The target is ribose 5-phosphate isomerase B from an unclassified Actinomycetota bacterium.

Target sequence: MGSVNRLKIGIGSDHAGFCYKEEIKKWLAENGYDVKDYGVFDEKSLLDYKCVKDLAEGVSAKKMYRGIVICGTGVAVSIVANKVKWIRAAVCNDIYTAIKSRQHNDLNILALGSRVVGLGHALEIVQTWLNTGFEGGRHSQRNKYIASLED

Starting minibinder sequence: DLVYRLENARDDQELAVPLHRMNYFLNRMEKAIERGASEDLQRRFRREGRRYLRALREFNRETGGEDELANKLIRRFERALQ

All structures and binding outcomes here are computer predictions, not measurements.

Once L15T and N27S are introduced in the first round, the binder becomes a weaker binder in the prediction. Both sites are on its helix 2, where L15 rests against target N5 and N27 hydrogen-bonds to target N31 and Q127. Serine may be too short to reach those partners, and threonine offers less nonpolar surface than leucine. The variant has no reliable pose, so neither idea can be checked, and the starting design remains the running best.

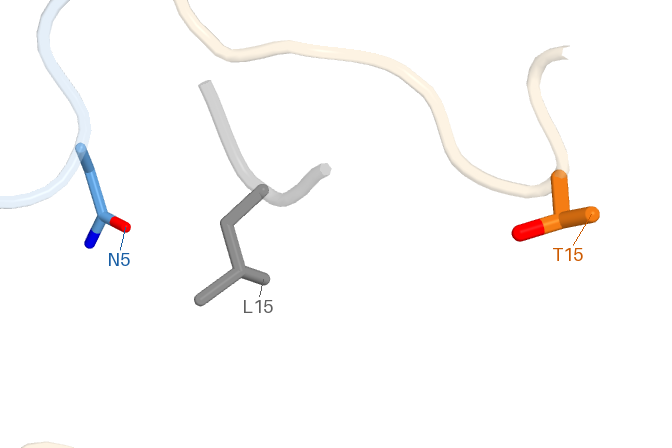
L15T beside target N5, laid onto the earlier design's pose, with the old side chain gray, the new one orange and target residues blue. Throughout, dashed lines are the polar contacts of just the one model drawn; the text goes by what most predictions agree on, which may be fewer bonds.

The next round pairs Q13E with E58R, a change predicted to be affinity-neutral. On binder helix 2, Q13 only grazes target Y65, whereas glutamate settles against it; meanwhile binder A16 loses touch with target R6. Position 58, on helix 3, makes no lasting contact with either charge. The small shifts may offset each other, and the pair is not kept.

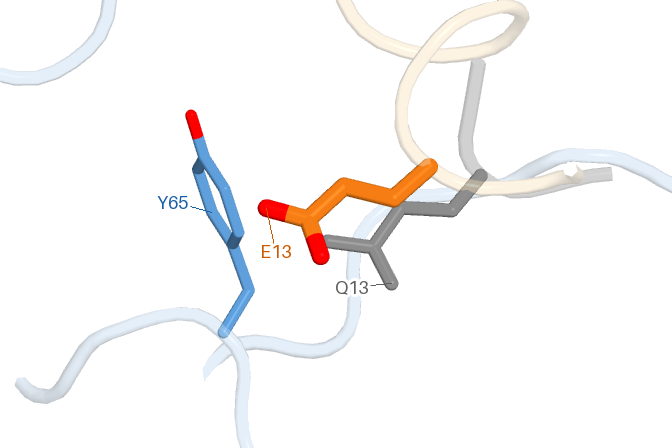
Q13E next to target Y65.

By the model's reckoning, the Y24N and N27S variant is a weaker binder than the running best. Binder Y24, on helix 2, lays its ring against target Q127 and N131, a surface that the smaller asparagine probably cannot cover. No dependable pose emerges. N27S is common to both losses so far, which casts suspicion on it, but it has company each time.

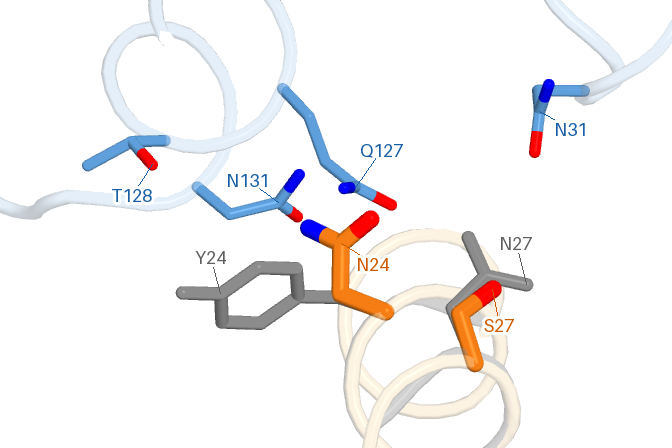
Y24N and N27S, laid onto the earlier pose, with target N31, Q127, T128 and N131.

In the T63V and L69F variant, the modelled bond with the target is stronger than in the running best. On binder helix 4, L69 only brushes target N31 and G32, while phenylalanine packs against G32. Glycine has no side chain, so it leaves backbone exposed for a flat ring to lie on. Position 63, on helix 3, makes no steady contact before or after, and binder A16 loses its contact with target R6. The ring is the more visible explanation, though the mutations are not separated. Both are carried forward.

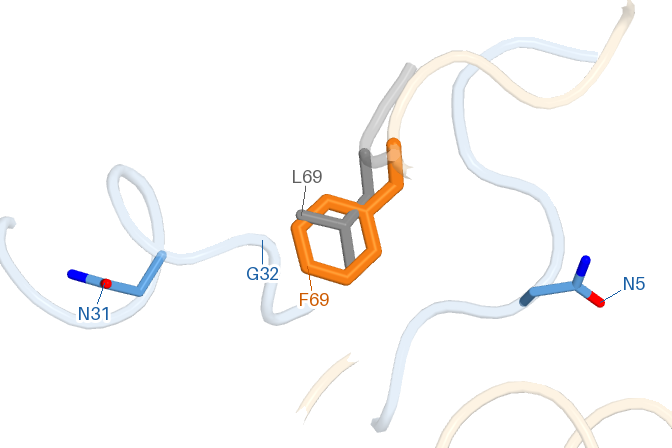
L69F with target N5, N31 and G32.

After E66L, the binder is expected to bind as before. E66 lies in a binder loop with no stable hold on the target, and leucine just reaches target S3. Binder L15 and D67 also pick up contacts with target V4, including a backbone hydrogen bond from D67. Added contacts need not add up to a predicted gain, and the mutation is left behind.

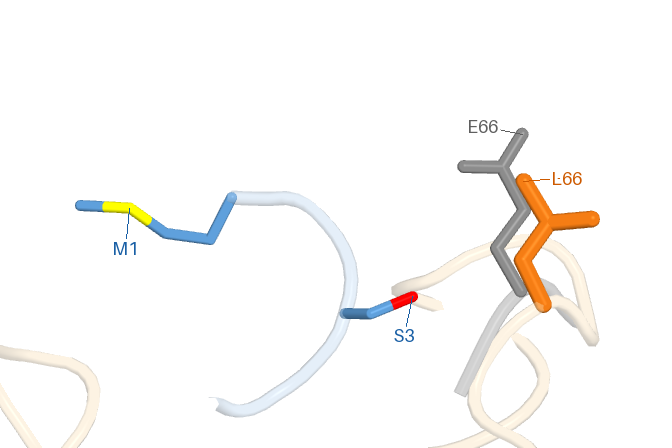
E66L near target M1 and S3.

The binder with R21M and F69Y is predicted to underperform the running best by a wide margin, and it cannot be placed with confidence. R21, on helix 2, had leaned on target N131, and F69 on target G32. Methionine removes a charge beside a polar partner, while tyrosine adds a hydroxyl that may have no room or no hydrogen-bonding partner. Either could be responsible.

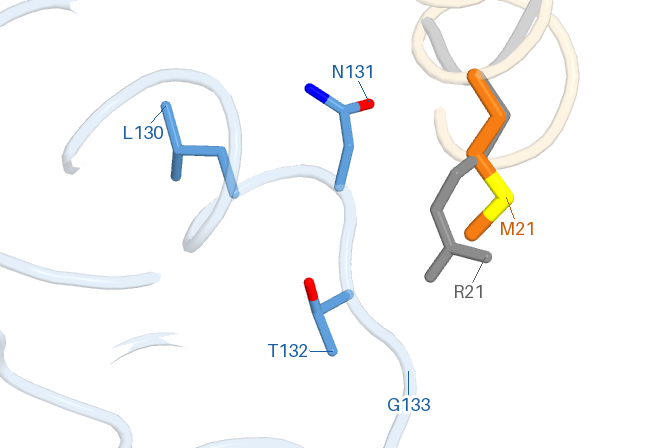
R21M, laid onto the earlier pose, with target L130, N131, T132 and G133.

Once Q13R and E66K are introduced, the binder is computed to be neither tighter nor weaker. Binder Q13 packs against target Y65 in the running best, but arginine only skims it, and binder V17 slips off target L7. Lysine at 66 finds no regular partner. Position 13 has now taken either charge with little net effect, suggesting a tolerant edge of the interface. The running best stands.

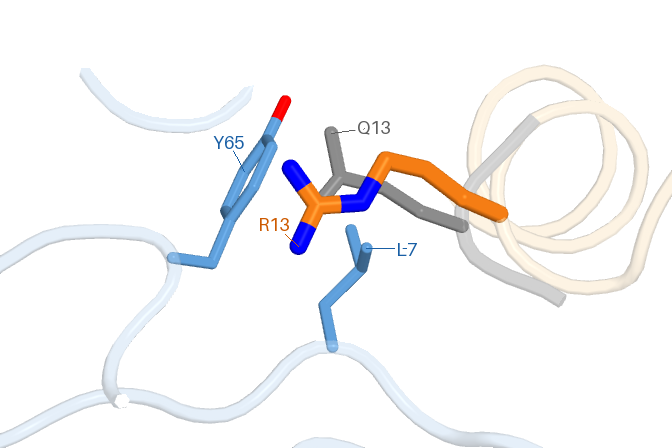
Q13R with target L7 and Y65.

H20F, made on its own, is predicted to reduce affinity sharply. Binder H20 sits on helix 2 against target L7, G32 and Y33, and with phenylalanine there is no trustworthy pose. Those neighbors might seem to invite a nonpolar ring, but phenylalanine is somewhat larger than histidine and has no ring nitrogens for hydrogen bonding. Crowding is one plausible cause.

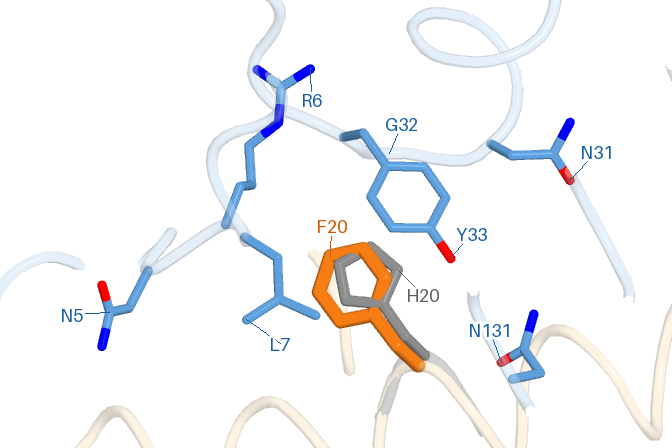
H20F among target residues including L7, N31, G32 and Y33.

By the model's reckoning, the L15E and L19Y variant is a far weaker binder than the running best. These leucines lie a turn apart on binder helix 2, with L15 against target N5 and L19 at its fringe. Glutamate brings a charge that is costly to bury, and tyrosine brings bulk. With no convincing pose, their effects cannot be told apart.

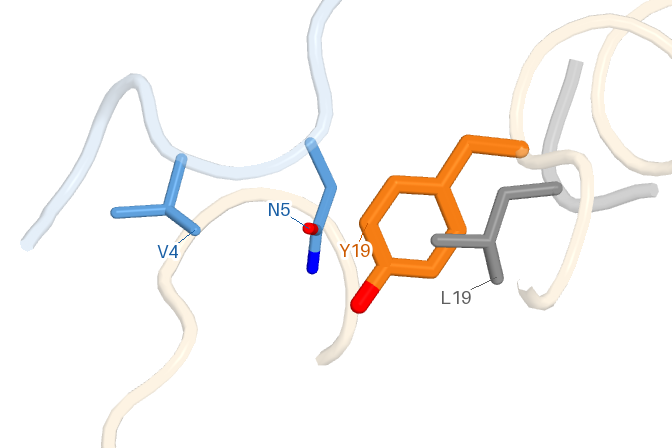
L19Y, laid onto the earlier pose, near target V4 and N5.

In the L15A and R54A variant, the predicted bond with the target is about as strong as in the running best. Binder position 15 trades its contact with target N5 for one with V4. Binder L19 and F59 also close in on V4 and D67 hydrogen-bonds to its backbone, while Q13 leaves target Y65. Position 54, on helix 3, stays out of steady contact. The full leucine at 15 therefore seems dispensable, perhaps because its neighbors compensate, but the pair is not adopted.

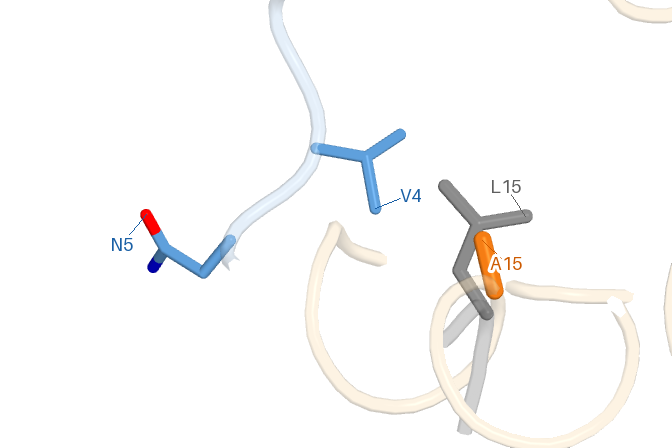
L15A with target V4 and N5.

After H20V, the model expects the binder to bind tighter. Valine keeps histidine's contacts with target G32 and Y33 and gives up the one with L7. Elsewhere, binder D12 gains a hydrogen bond to the backbone of target N5, and binder L15 and F59 pack against target V4. Set beside H20F, this suggests a cramped site, where a compact nonpolar side chain lets the surrounding surfaces seat better. H20V joins the running best.

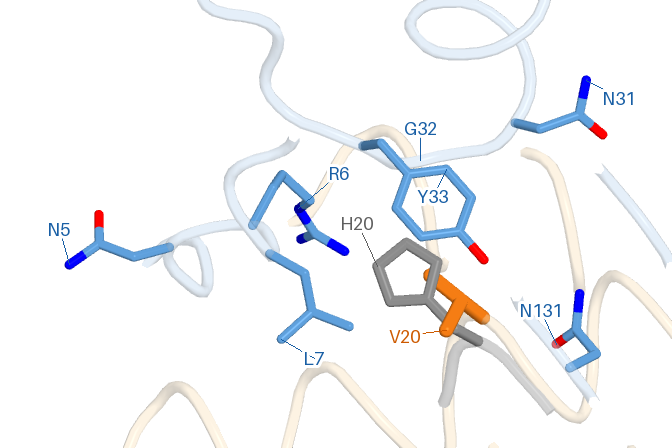
H20V among target residues including L7, N31, G32 and Y33.

The binder with N27I and E62P falls far short of the running best in the prediction, and its pose becomes uncertain. Isoleucine cannot replace the hydrogen bonds from binder N27 to target N31 and Q127. E62 has only a glancing contact with target M1, but proline, which lacks a backbone NH, could distort binder helix 3. Lost polar contacts and a disturbed fold are both credible explanations.

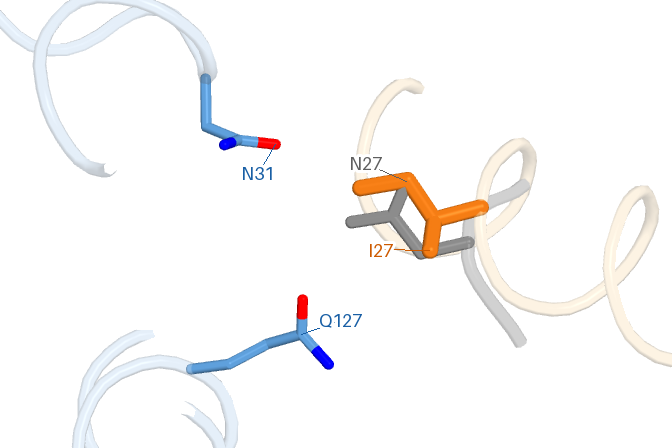
N27I with target N31 and Q127.

Once E62K is introduced, the binder becomes a weaker binder in the model. Lysine loses glutamate's faint contact with target M1, while binder E66 gains one with target G2. These minor changes do not explain the loss. Reversing the charge may matter at longer range or within the binder itself, and E62 stays.

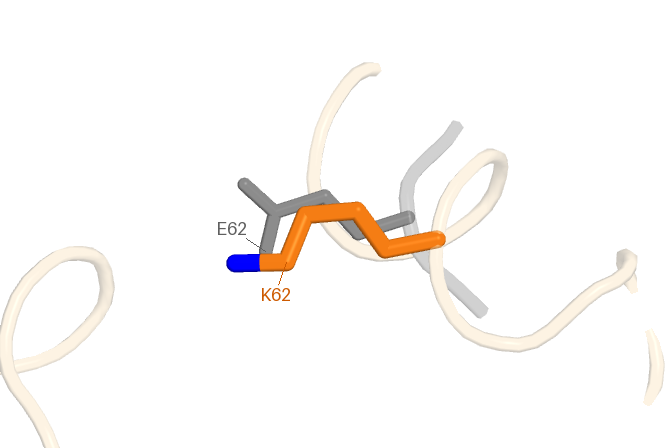
E62K, with no target residue close enough to be drawn.

Together, A16F and F69N are predicted to be strongly affinity-reducing, leaving no credible pose. Binder A16, on helix 2, fits against target L7, where a large ring may well clash. Binder F69 by now spans target R6, N31 and G32, and asparagine would withdraw much of that packing surface. One mutation risks overfilling a site and the other emptying one, but their shares are unknown.

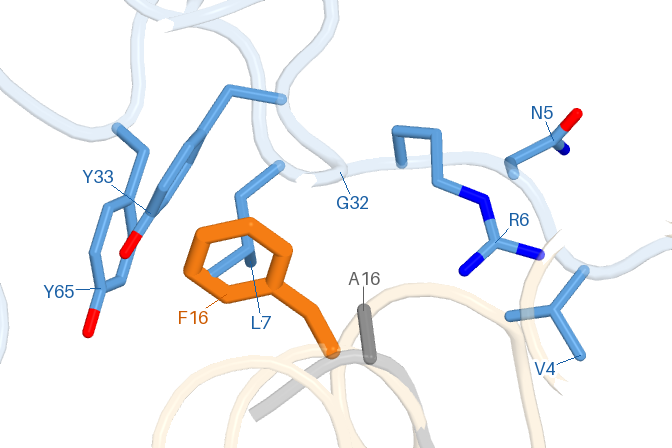
A16F, laid onto the earlier pose, among target residues including N5, R6, L7 and Y33.

By the model's reckoning, the Y24M and E66Q variant binds much more weakly than the running best, with no well-defined pose. Flexible methionine replaces the binder ring that lay on target Q127 and N131. E66 only skirts target G2 and S3, and its position has already tolerated leucine and lysine. That makes Y24M the likelier cause, although it is not isolated.

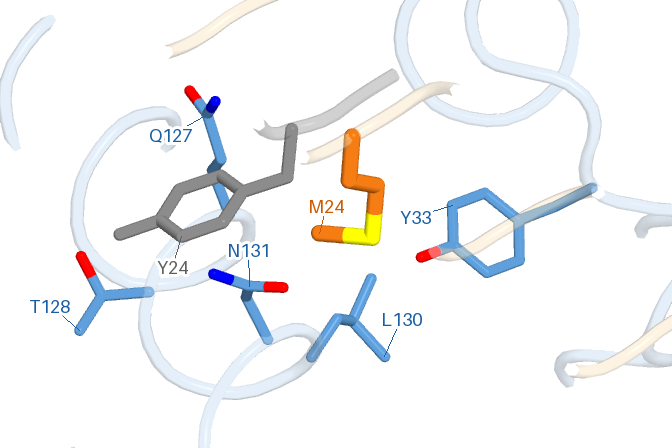
Y24M with target residues including Y33, Q127 and N131.

In the Y24L variant, the computed bond with the target is far weaker than in the running best, and again no pose is secure. This time the loss belongs to binder position 24 alone. Nonpolar bulk appears insufficient against target Q127 and N131, whose flat amide groups may suit a broad aromatic face. That reading also fits the asparagine and methionine variants, though none separates the role of tyrosine's ring from that of its hydroxyl.

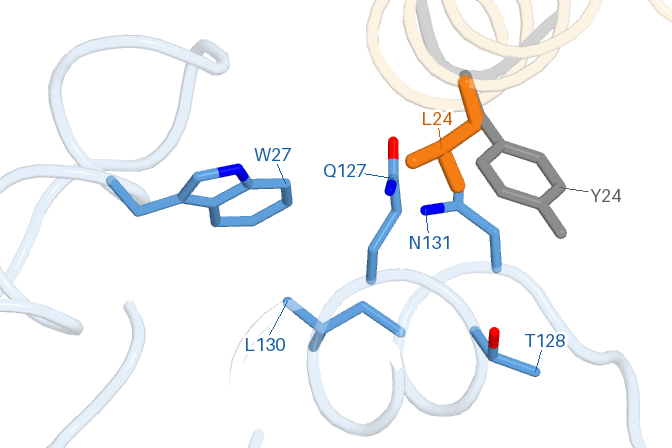
Y24L, laid onto the earlier pose, with target residues including Q127, T128 and N131.

After V63A, the binder likely binds as before, according to the model. Binder V63 now rests on target M1, and alanine keeps that contact. Binder L19 also gains a contact with target V4, and E66 with target G2. Valine's extra carbons seem to matter little here, but with no gain from removing them, V63 stays.

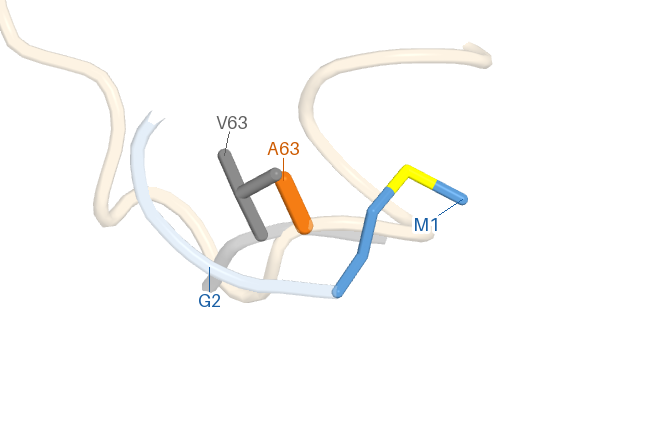
V63A near target M1 and G2.

The binder with P18A and E58R is predicted to outbind the running best. Neither position, on helices 2 and 3 respectively, holds a steady contact with the target before or after. Elsewhere, binder L19 packs against target V4, and binder K72 hydrogen-bonds to the backbone of target E30. Replacing proline may regularize the helix that carries most of the interface. The earlier neutral pair containing E58R fits that idea without proving it. Both mutations are carried forward.

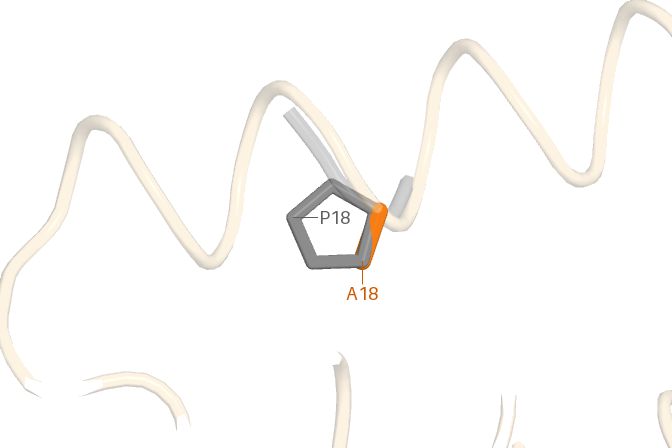
P18A, with no target residue close enough to be drawn.

Once V20H and E34R are introduced, the binder is predicted to become weaker. Where valine touches target Y33, histidine also reaches L7 and G32 and hydrogen-bonds to the backbone of target N31. Binder R21 gains a hydrogen bond to the backbone of target N131. However, binder D67 loses its contact with target S3 and its salt bridge to R6, and binder F69 also leaves R6. Position 34, on helix 2, stays clear of the target. Although E34R may contribute, the result agrees with H20V: a larger residue can make more local contacts while unsettling others. Neither mutation is kept.

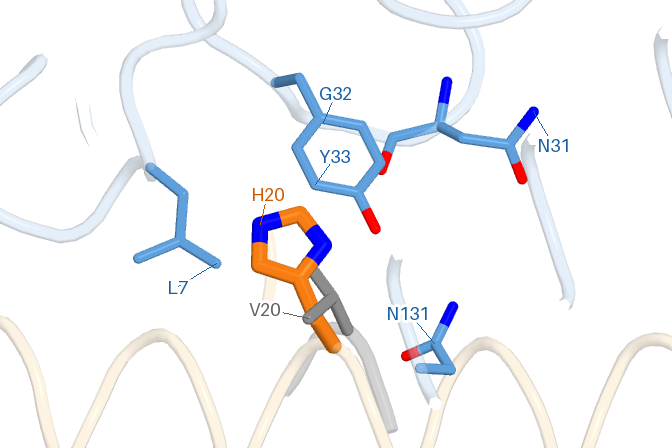
V20H with target L7, N31, G32, Y33 and N131.

The best design overall carries P18A, H20V, E58R, T63V and L69F. It has a confidently modelled interface and is predicted to bind far better than the starting design.

Final sequence: DLVYRLENARDDQELAVALVRMNYFLNRMEKAIERGASEDLQRRFRREGRRYLRALRRFNREVGGEDEFANKLIRRFERALQ

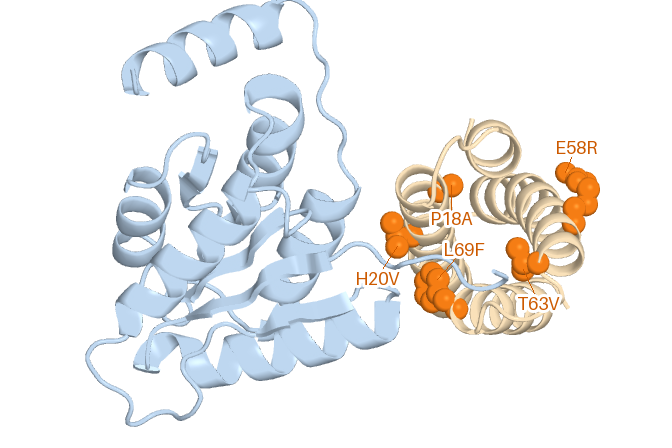
The whole final complex, with the target pale blue, the binder pale orange and side chains that differ from the start as orange spheres.

Against this target, the predictions favor a binder whose helix 2 carries most of the interface, probably best without a proline at 18. The clearest preferences are tyrosine at 24, against target Q127 and N131, and compact valine at 20, against target Y33. Leucine at 24 and phenylalanine at 20 are each very costly in the model.

With less certainty, because the evidence comes from paired mutations, the predictions favor asparagine at 27 for hydrogen bonds to target N31 and Q127, a small residue at 16 against target L7, and phenylalanine at 69 over target R6, N31 and G32. Binder L15, L19 and F59 form a nonpolar patch around target V4, where added charge or bulk looks risky. Binder R21 rests on target N131 and may be worth retaining.

The modelled polar contacts also include binder D12 with target N5, N23 with target N31, K31 with target E124, D67 with target V4 and R6, and K72 with target E30, though no mutation tests them. Binder positions 13, 63 and 66 appear tolerant, while lysine at 62 is disfavored. Overall, the predictions favor side chains sized to their sites and intact polar pairings over extra bulk or extra contacts for their own sake.